Binding a bacterial DUF3489 protein with an antibody Fv

A lysine near the end of an alanine-rich helix is the most distinctive residue of this site. It offers a binder a positive tip, a long hydrocarbon stem and a backbone within reach. It belongs to our target, a bacterial DUF3489 domain-containing protein.

Target sequence: MASEKIEVENVNHPGKTNRVDAAKYRAARAAMLKLLPKKAPGMTQHEMMVAMRDALPESLFPGTTTSWWMKTVQLDLEAKGLVVREATKPLRWRKK

Starting Fv: VH: QVQLQESGPGLVKPSQTLSLTCSFSGFSLNKPFYLVGWIRQPSGKGLEWLAYIYKYGDTDYNPSLKSRLTISKDTSKNQVSLKITSVTAADTAVYFCARWDVFYPDYWGQGTLVTVSS VL: DIQMTQSTSSLSASVGDRVTITCRASQRISILLAWYQQKPGKAVKLLIYYASLLRSGVPSRFSGSGSGTDYTLTISSLQQEDFATYFCQQALTDPVTFGQGTKLEIK

Predicted starting complex, target first:
């Protein structure tokens, strides 16, 4: 059975979209929005990766697919203005 | 091994502030996705989420009650507290403390009954 | 807000029966759903998360299924200790919301 797909954006490539699995996207999106603090400066990419790996079940996100979904969601939410990056070293992200 | 226990006043008069404390053991708020929060259940009614608090001190509140709620933590004591101001009879409920593993309250306390009575 | 509806408030069954409890969301929740068991005077117990994943230590007679807006909890052969109230919960958006509960009683 073909699964439902959803279009996602990428803040680094304005105007371009990709189609991804809707259920996996929505689960990863919900996790990221719950993970990220509202207050600056937020979390590094590494901190987000560790937390997302803990949050998402292996049976639904096998192997290294969590990294792909984290990045996919982060770039989409940033393009949509729901996630912001802070100019720290290293870079940090928070929800708006 | 994971345990949460609520403590509260039992009886509160209308217009007063209800204060609850959750003491927990067997885990730490050090992981980013463990949250501790509160859910209540009025007699014969469904469960209502109130608030939870994050490791870094961020909070989320049920919007319908946000103006009356304050959640706080004392990480050194493994405690989370909830205050509800200006209580009425509608705040009479069993109050549960729970740990969220991201999305789902996976460990709950046994609950403590709070009655608001004039 | 996402409303969770359990259309059956009470259900009578006998030990050994196969029991199905349903839960409907007011919008798609993409399997971000959990099932809980509540007994008087005891801590609420998480049974199923992500609609179908069985929590460690929960007996295999419990199973969950569904997608979109419609979800079910099934107990394949009811045991004495399974008489309780069962709630669903959505995890897609805040506020966190629960179904009203289905009380499973001895027939």
């Amino acid at each position: 059975m073909a699964s439902e797909k959803i279009e996602v954006e990428n803040v680094n490539h304005p105007g371009k979209t990709n189609r991804v699995d809707a259920a996996k996207y929505r689960a990863a999106r919900a996790a990221m929005l719950k993970l990220l603090p509202k207050k600056a400066p937020g979390m590094t990419q590494h901190e987000m990766m560790v937390a997302m790996r803990d949050a998402l079940p292996e049976s639904l996100f096998p192997g290294t697919t969590t990294s792909w979904w984290m990045k996919t969601v982060q770039l989409d939410l940033e393009a949509k203005g729901l996630v912001v990056r802070e100019a720290t070293k290293p870079l940090r992200w928070r929800k708006k | 091994q994971v345990q949460l226990q609520e403590s509260g006043p039992g009886l509160v008069k209308p217009s007063q502030t209800l204060s609850l404390t959750c003491s927990f053991s067997g885990f730490s708020l050090n992981k980013p996705f463990y949250l501790v929060g509160w859910i209540r259940q009025p007699s014969g009614k469904g469960l209502e989420w109130l608030a939870y608090i994050y490791k870094y001190g961020d909070t989320d509140y049920n919007p319908s009650l946000k103006s009356r709620l304050t959640i706080s933590k004392d990480t050194s004591k493994n405690q989370v507290s909830l205050k509800i101001t200006s209580v009425t009879a509608a705040d009479t409920a069993v109050y549960f403390c729970a740990r969220w593993d991201v999305f789902y309250p996976d460990y709950w306390g046994q609950g403590t009954l709070v009655t608001v009575s004039s | 807000d996402i409303q969770m509806t359990q259309s059956t408030s009470s259900l009578s069954a006998s030990v050994g029966d196969r029991v199905t409890i349903t839960c409907r969301a007011s919008q798609r929740i993409s399997i971000l759903l959990a099932w809980y068991q509540q007994k008087p005077g005891k801590a609420v117990k998480l049974l199923i998360y992500y609609a179908s994943l069985l929590r460690s230590g929960v007996p295999s007679r419990f199973s969950g299924s569904g997608s979109g807006t419609d979800y079910t909890l099934t107990i394949s052969s009811l045991q004495q200790e399974d008489f309780a109230t069962y709630f669903c919960q959505q995890a897609l958006t805040d506020p966190v919301t629960f179904g009203q509960g289905t009380k499973l009683e001895i027939k």

Every structure and binding outcome here is computed, and none is measured. Numbering runs sequentially along each chain, without an antibody scheme. Binder residues always carry VH or VL, so unmarked residues, like that lysine, Lys34, are the target's. Each variant is made from the best design so far, called the parent.

Q: VH Tyr52 lies against Lys34 and hydrogen-bonds to it, while VL Arg28 forms a salt bridge with Glu4. Does VH Tyr52Thr + VL Arg28Lys make a better binder?

A: No, it is predicted to be about the same, and the parent stays. The lysine keeps the bridge, but the short threonine loses Lys34. VL Asp94 now pairs with Lys34, which may compensate.

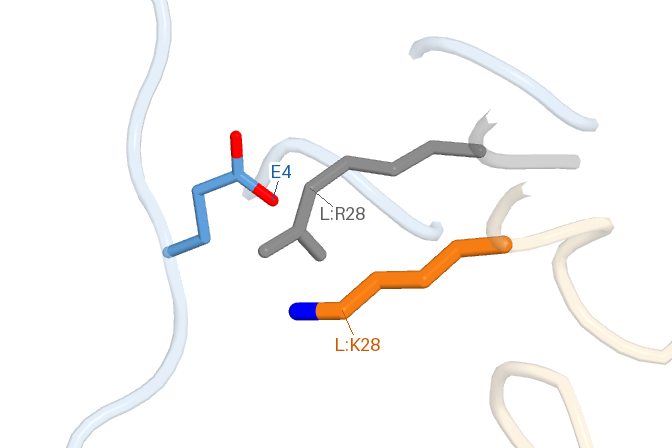
VL Arg28Lys beside Glu4, with the old side chain gray, the new one orange and the target blue. In every panel, a dashed line is a polar contact in that particular model; the text counts only contacts that most of the models share.

Q: VH Phe33 rests on a nonpolar patch of Ala31, Leu35, Ala51, Met52 and Ala55. Is VH Phe33Arg an improvement over the parent?

A: Yes, a predicted improvement, and it becomes the parent. The arginine leaves that patch to lie along Asp54 and hydrogen-bond to its backbone. VH Pro32 gains Met43, and VH Tyr56 gains Pro37 and Met43. A positive side chain plausibly suits this acidic spot and lets the neighboring loops settle closer.

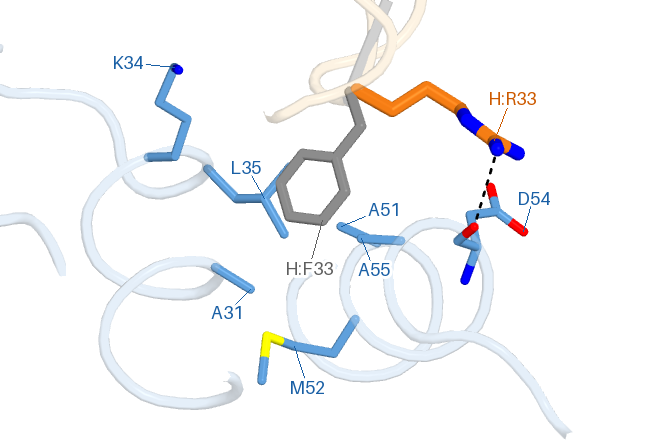
VH Phe33Arg with Ala31, Leu35, Ala51, Met52, Asp54 and Ala55.

Q: VH Tyr54 touches Lys34, and VH Tyr56 covers Pro37 and Met43. Is binding preserved, improved or reduced following VH Tyr54Leu + VH Tyr56Pro?

A: Reduced, in the prediction, so neither is kept. The leucine only grazes Lys34, and the proline makes no lasting contact. VH Asp60 loses its salt bridge to Lys38, and VH Arg33 its hydrogen bond. Proline may distort the loop, though the mutations are not separated here.

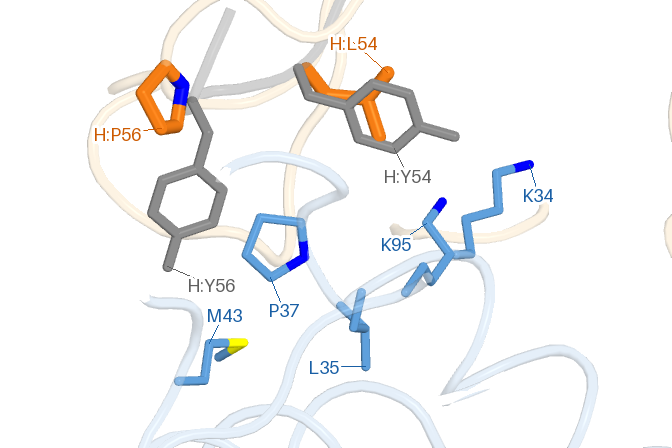
VH Tyr54Leu + VH Tyr56Pro with Lys34, Leu35, Pro37 and Met43.

Q: VH Lys31 has no stable hold on the target. Does VH Lys31Thr make a better binder?

A: No, predicted binding is much the same, and the parent stands. The threonine also stays clear. Nearby contacts shift in ways that may cancel: VH Tyr56, for example, gives up Met43 but bonds to the Leu35 backbone, and VH Arg33 loses its hydrogen bond.

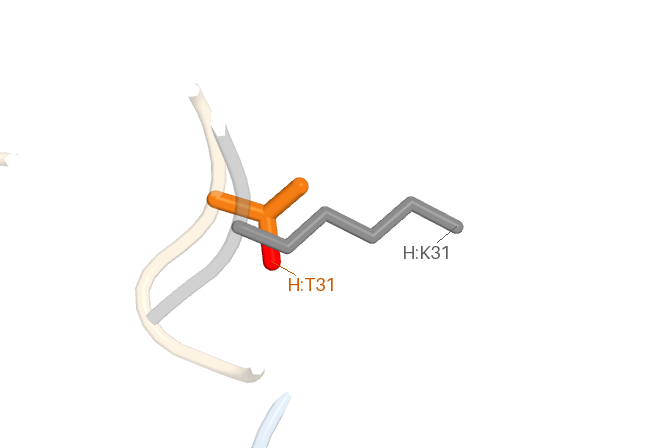
VH Lys31Thr, with no target residue near enough to draw.

Q: VH Pro105, in CDR-H3, sits off the interface. Is VH Pro105Ile an improvement over the parent?

A: No, it is modelled as on par and is not kept. The isoleucine finds no partner either, so its nonpolar surface probably has nothing to offer.

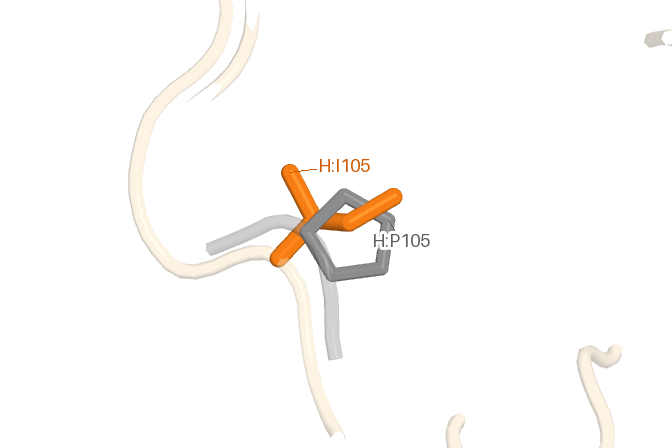
VH Pro105Ile, with no target residue in drawing range.

Q: VL Thr93, in CDR-L3, makes no consistent contact. Is binding preserved, improved or reduced following VL Thr93Glu?

A: Preserved, by prediction, and the parent is unchanged. The glutamate engages nothing. The site has several basic residues, but an unpaired negative charge apparently adds little.

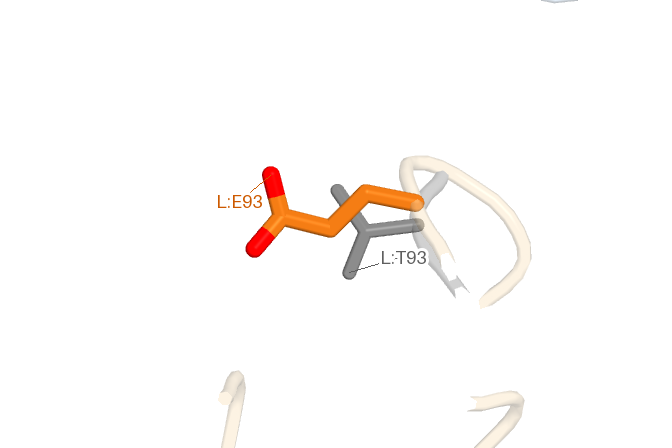
VL Thr93Glu, with no target residue close enough to show.

Q: VH Lys31 remains out of contact, and VH Tyr54 leans on Lys34. Does VH Lys31Thr + VH Tyr54Asn make a better binder?

A: Yes, it is predicted to, and both pass into the parent. Neither new residue holds the target. Elsewhere, VL Ser30 meets Ala23, VL Leu92 meets Arg26, and VL Arg28 no longer sits near the like charge of Arg26. Since VH Lys31Thr alone is neutral, the asparagine seems to matter, alone or with it. Removing the ring may let the Fv reseat, but local contacts do not explain the gain.

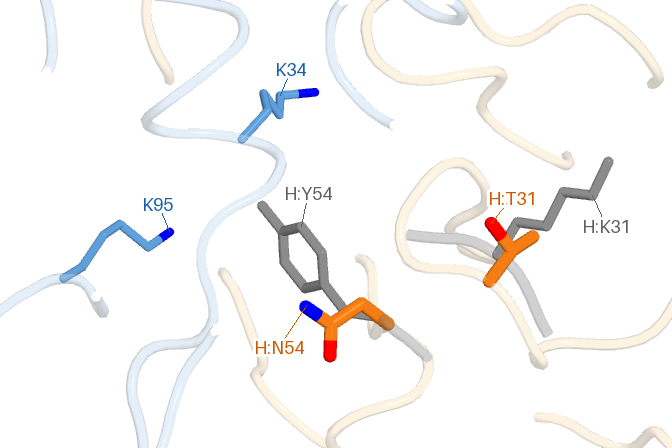
VH Lys31Thr + VH Tyr54Asn with Lys34 and Lys95.

Q: VL Arg28 still pairs with Glu4. Is VL Arg28Lys by itself an improvement over the parent?

A: No, it is computed to be on par, and arginine stays. Lysine makes the same salt bridge, suggesting that the charge matters more than the group carrying it.

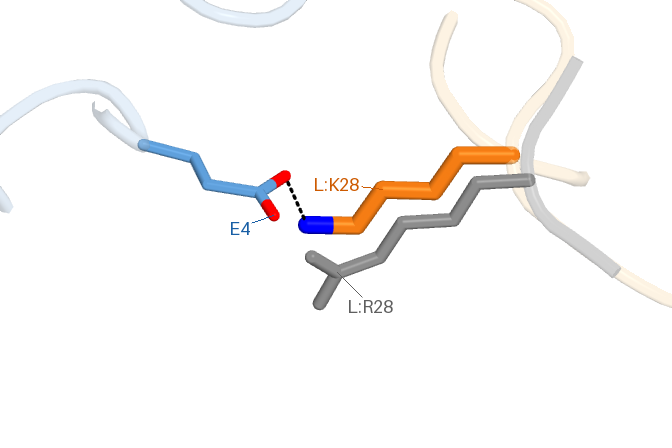
VL Arg28Lys next to Glu4.

Q: VH Phe103, in CDR-H3, presses on Ala30, Ala31 and Lys34. Is binding preserved, improved or reduced following VH Phe103Leu?

A: Improved, in the prediction, giving a new parent. Leucine touches only Ala30, but VH Val102 now reaches Ala31 and VH Arg33 forms a salt bridge with Asp54. Hydrogen bonds from VH Tyr52 and VL Tyr50 are lost. Alanines make a low, flat helix face, and a smaller side chain may let its neighbors fit more snugly.

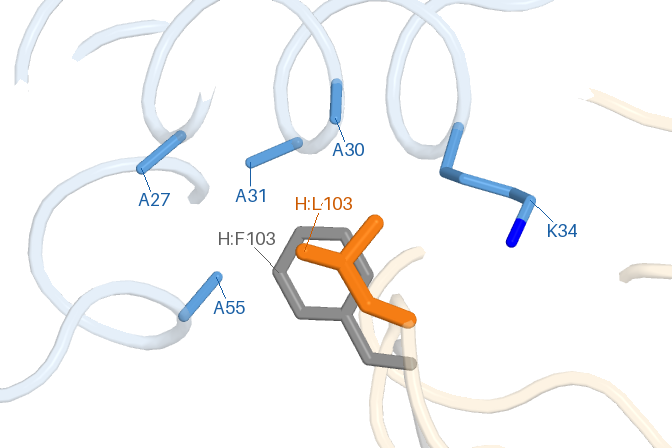
VH Phe103Leu with Ala27, Ala30, Ala31, Lys34 and Ala55.

Q: VH Tyr56 now rests on Pro37. Does VH Tyr56Phe make a better binder?

A: No, it is predicted to be no different, so tyrosine remains. Phenylalanine covers Pro37 and also Met43. The ring probably does the work, with little need for the hydroxyl.

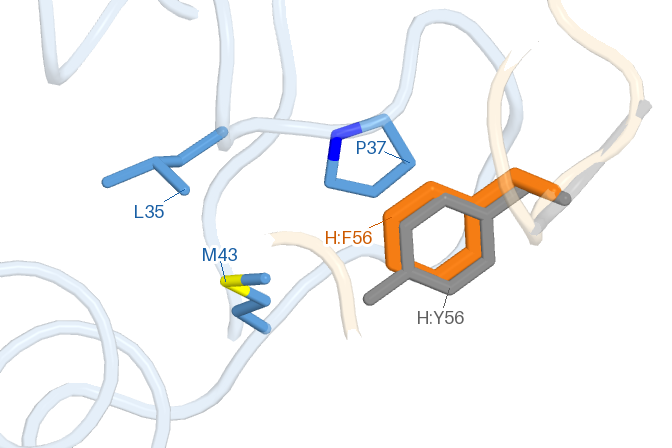
VH Tyr56Phe with Leu35, Pro37 and Met43.

Q: VH Val102 nestles among Ala31, Lys34 and Ala55, its backbone hydrogen-bonded to Lys34. VL Leu53 touches Pro57 and Leu60. Is VH Val102Asp + VL Leu53Tyr an improvement over the parent?

A: No, it is a predicted step backward and is dropped. The aspartate keeps only Ala55, losing the backbone bond, and the tyrosine shifts to Ser59. A charge in a nonpolar hollow is likely costly, but either mutation could be responsible.

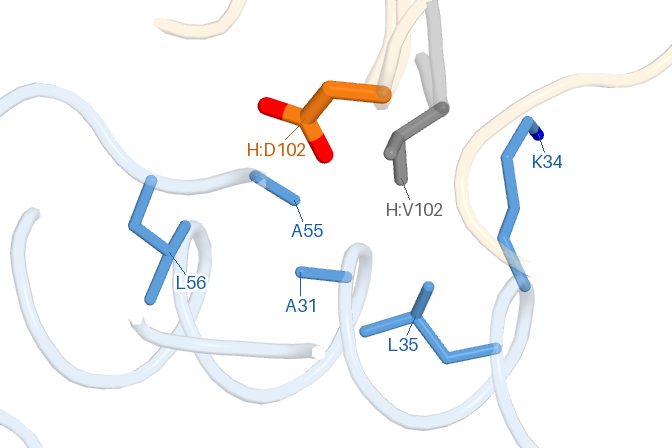
VH Val102Asp with Ala31, Lys34, Leu35, Ala55 and Leu56.

Q: VH Val102 occupies that same hollow, and VL Ile31 touches Ala23 and Leu60. Is binding preserved, improved or reduced following VH Val102Trp + VL Ile31Ser?

A: Reduced, as modelled, and the parent stays. Tryptophan lies against Ala27, Leu56, Pro57 and Leu60 instead, without the bond to Lys34, while VL Tyr50 and VL Leu53 lose Pro57. The serine holds nothing. Excess bulk, lost nonpolar contact or both may be the cause.

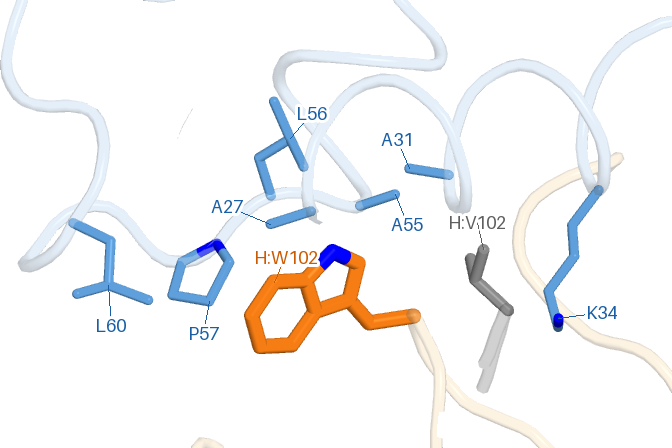
VH Val102Trp with Ala27, Ala31, Lys34, Ala55, Leu56, Pro57 and Leu60.

Q: VL Asp94 only brushes Lys34. Does VL Asp94Thr make a better binder?

A: No, expected binding is about equal, and it is not adopted. The threonine falls out of contact, while VH Leu35 meets Lys34 and VH Tyr52 regains its hydrogen bond there. The acid apparently contributes little in this parent.

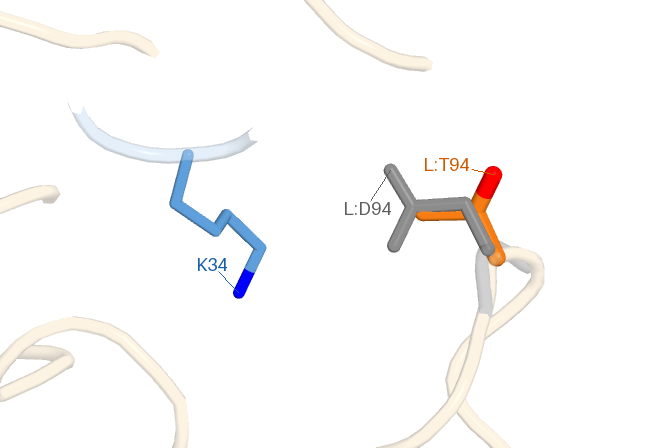
VL Asp94Thr near Lys34.

Q: VH Asp58 touches Lys38 and hydrogen-bonds to its backbone, and VH Leu103 sits on Ala30. Is VH Asp58Gln + VH Leu103Tyr an improvement over the parent?

A: No, it is a large predicted step backward, and neither is kept. The glutamine retains the backbone bond and adds Pro37. The tyrosine spreads over Ala27, Ala30 and Ala31, bonding to the helix backbone. Yet VH Thr59 and VH Asp60 lose their bonds to Lys38, and VH Tyr52 leaves Lys34. The ring may displace the binder, or the lost negative charge may loosen Lys38. This pair cannot tell us which.

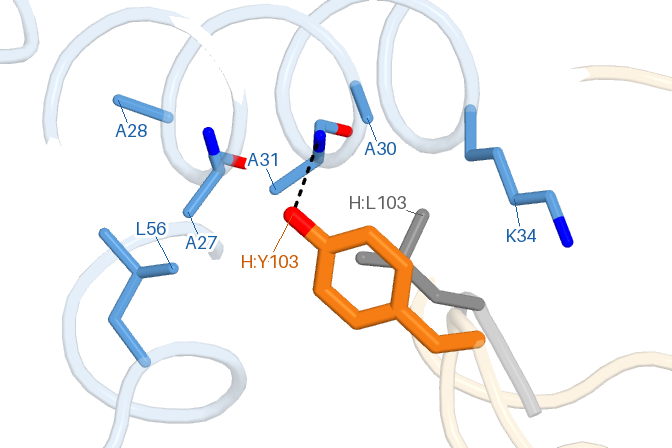
VH Leu103Tyr with Ala27, Ala30, Ala31 and Lys34.

Q: VL Leu92 lies against Arg26. Is binding preserved, improved or reduced following VL Leu92Gln?

A: Preserved, by prediction, and leucine stays. Glutamine merely skims Arg26 and Ala30, so close packing here seems dispensable.

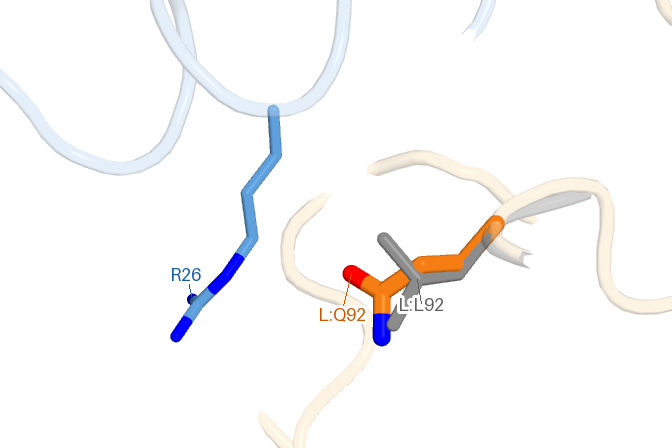
VL Leu92Gln beside Arg26.

The best design overall carries VH Lys31Thr + VH Phe33Arg + VH Tyr54Asn + VH Phe103Leu. It is predicted to bind far better than the start, with a confidently modelled interface.

Its sequence: VH: QVQLQESGPGLVKPSQTLSLTCSFSGFSLNTPRYLVGWIRQPSGKGLEWLAYINKYGDTDYNPSLKSRLTISKDTSKNQVSLKITSVTAADTAVYFCARWDVLYPDYWGQGTLVTVSS VL: DIQMTQSTSSLSASVGDRVTITCRASQRISILLAWYQQKPGKAVKLLIYYASLLRSGVPSRFSGSGSGTDYTLTISSLQQEDFATYFCQQALTDPVTFGQGTKLEIK

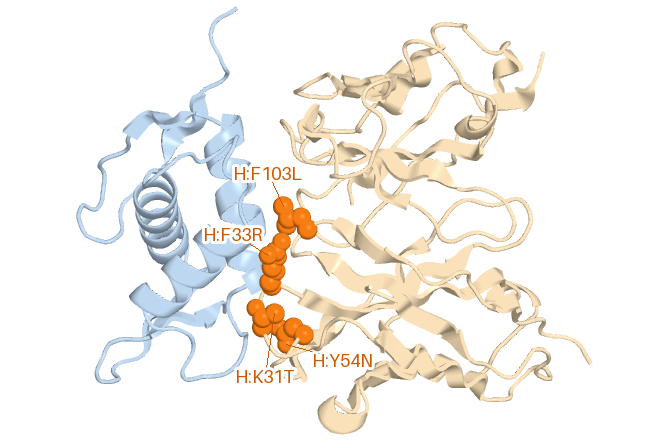
The whole final complex, with the target pale blue, the binder pale orange and side chains that differ from the start as orange spheres.

What, then, does this target want? At the alanine-rich center, the predictions favor modest nonpolar side chains: valine at VH 102, with its backbone bonded to Lys34, and leucine over phenylalanine at VH 103. Around them, they favor a ring at VH 56 against Pro37, and nonpolar cover for the Pro57 and Leu60 patch from VL Ile31, VL Tyr50 and VL Leu53. VH 54 needs no ring and does well as asparagine.

Toward the edges, the predictions favor charges with partners: arginine at VH 33 for Asp54, arginine or lysine at VL 28 for Glu4, and the stretch from VH Asp58 to VH Asp60 for Lys38. Both variants that lose the Lys38 salt bridge fare worse.

They argue against proline at VH 56, acid or great bulk at VH 102, and tyrosine at VH 103, although each warning comes from a paired mutation whose partner may share the blame. Single changes away from the interface offer little, and new contacts at one position are best weighed against what the rest of the binder gives up.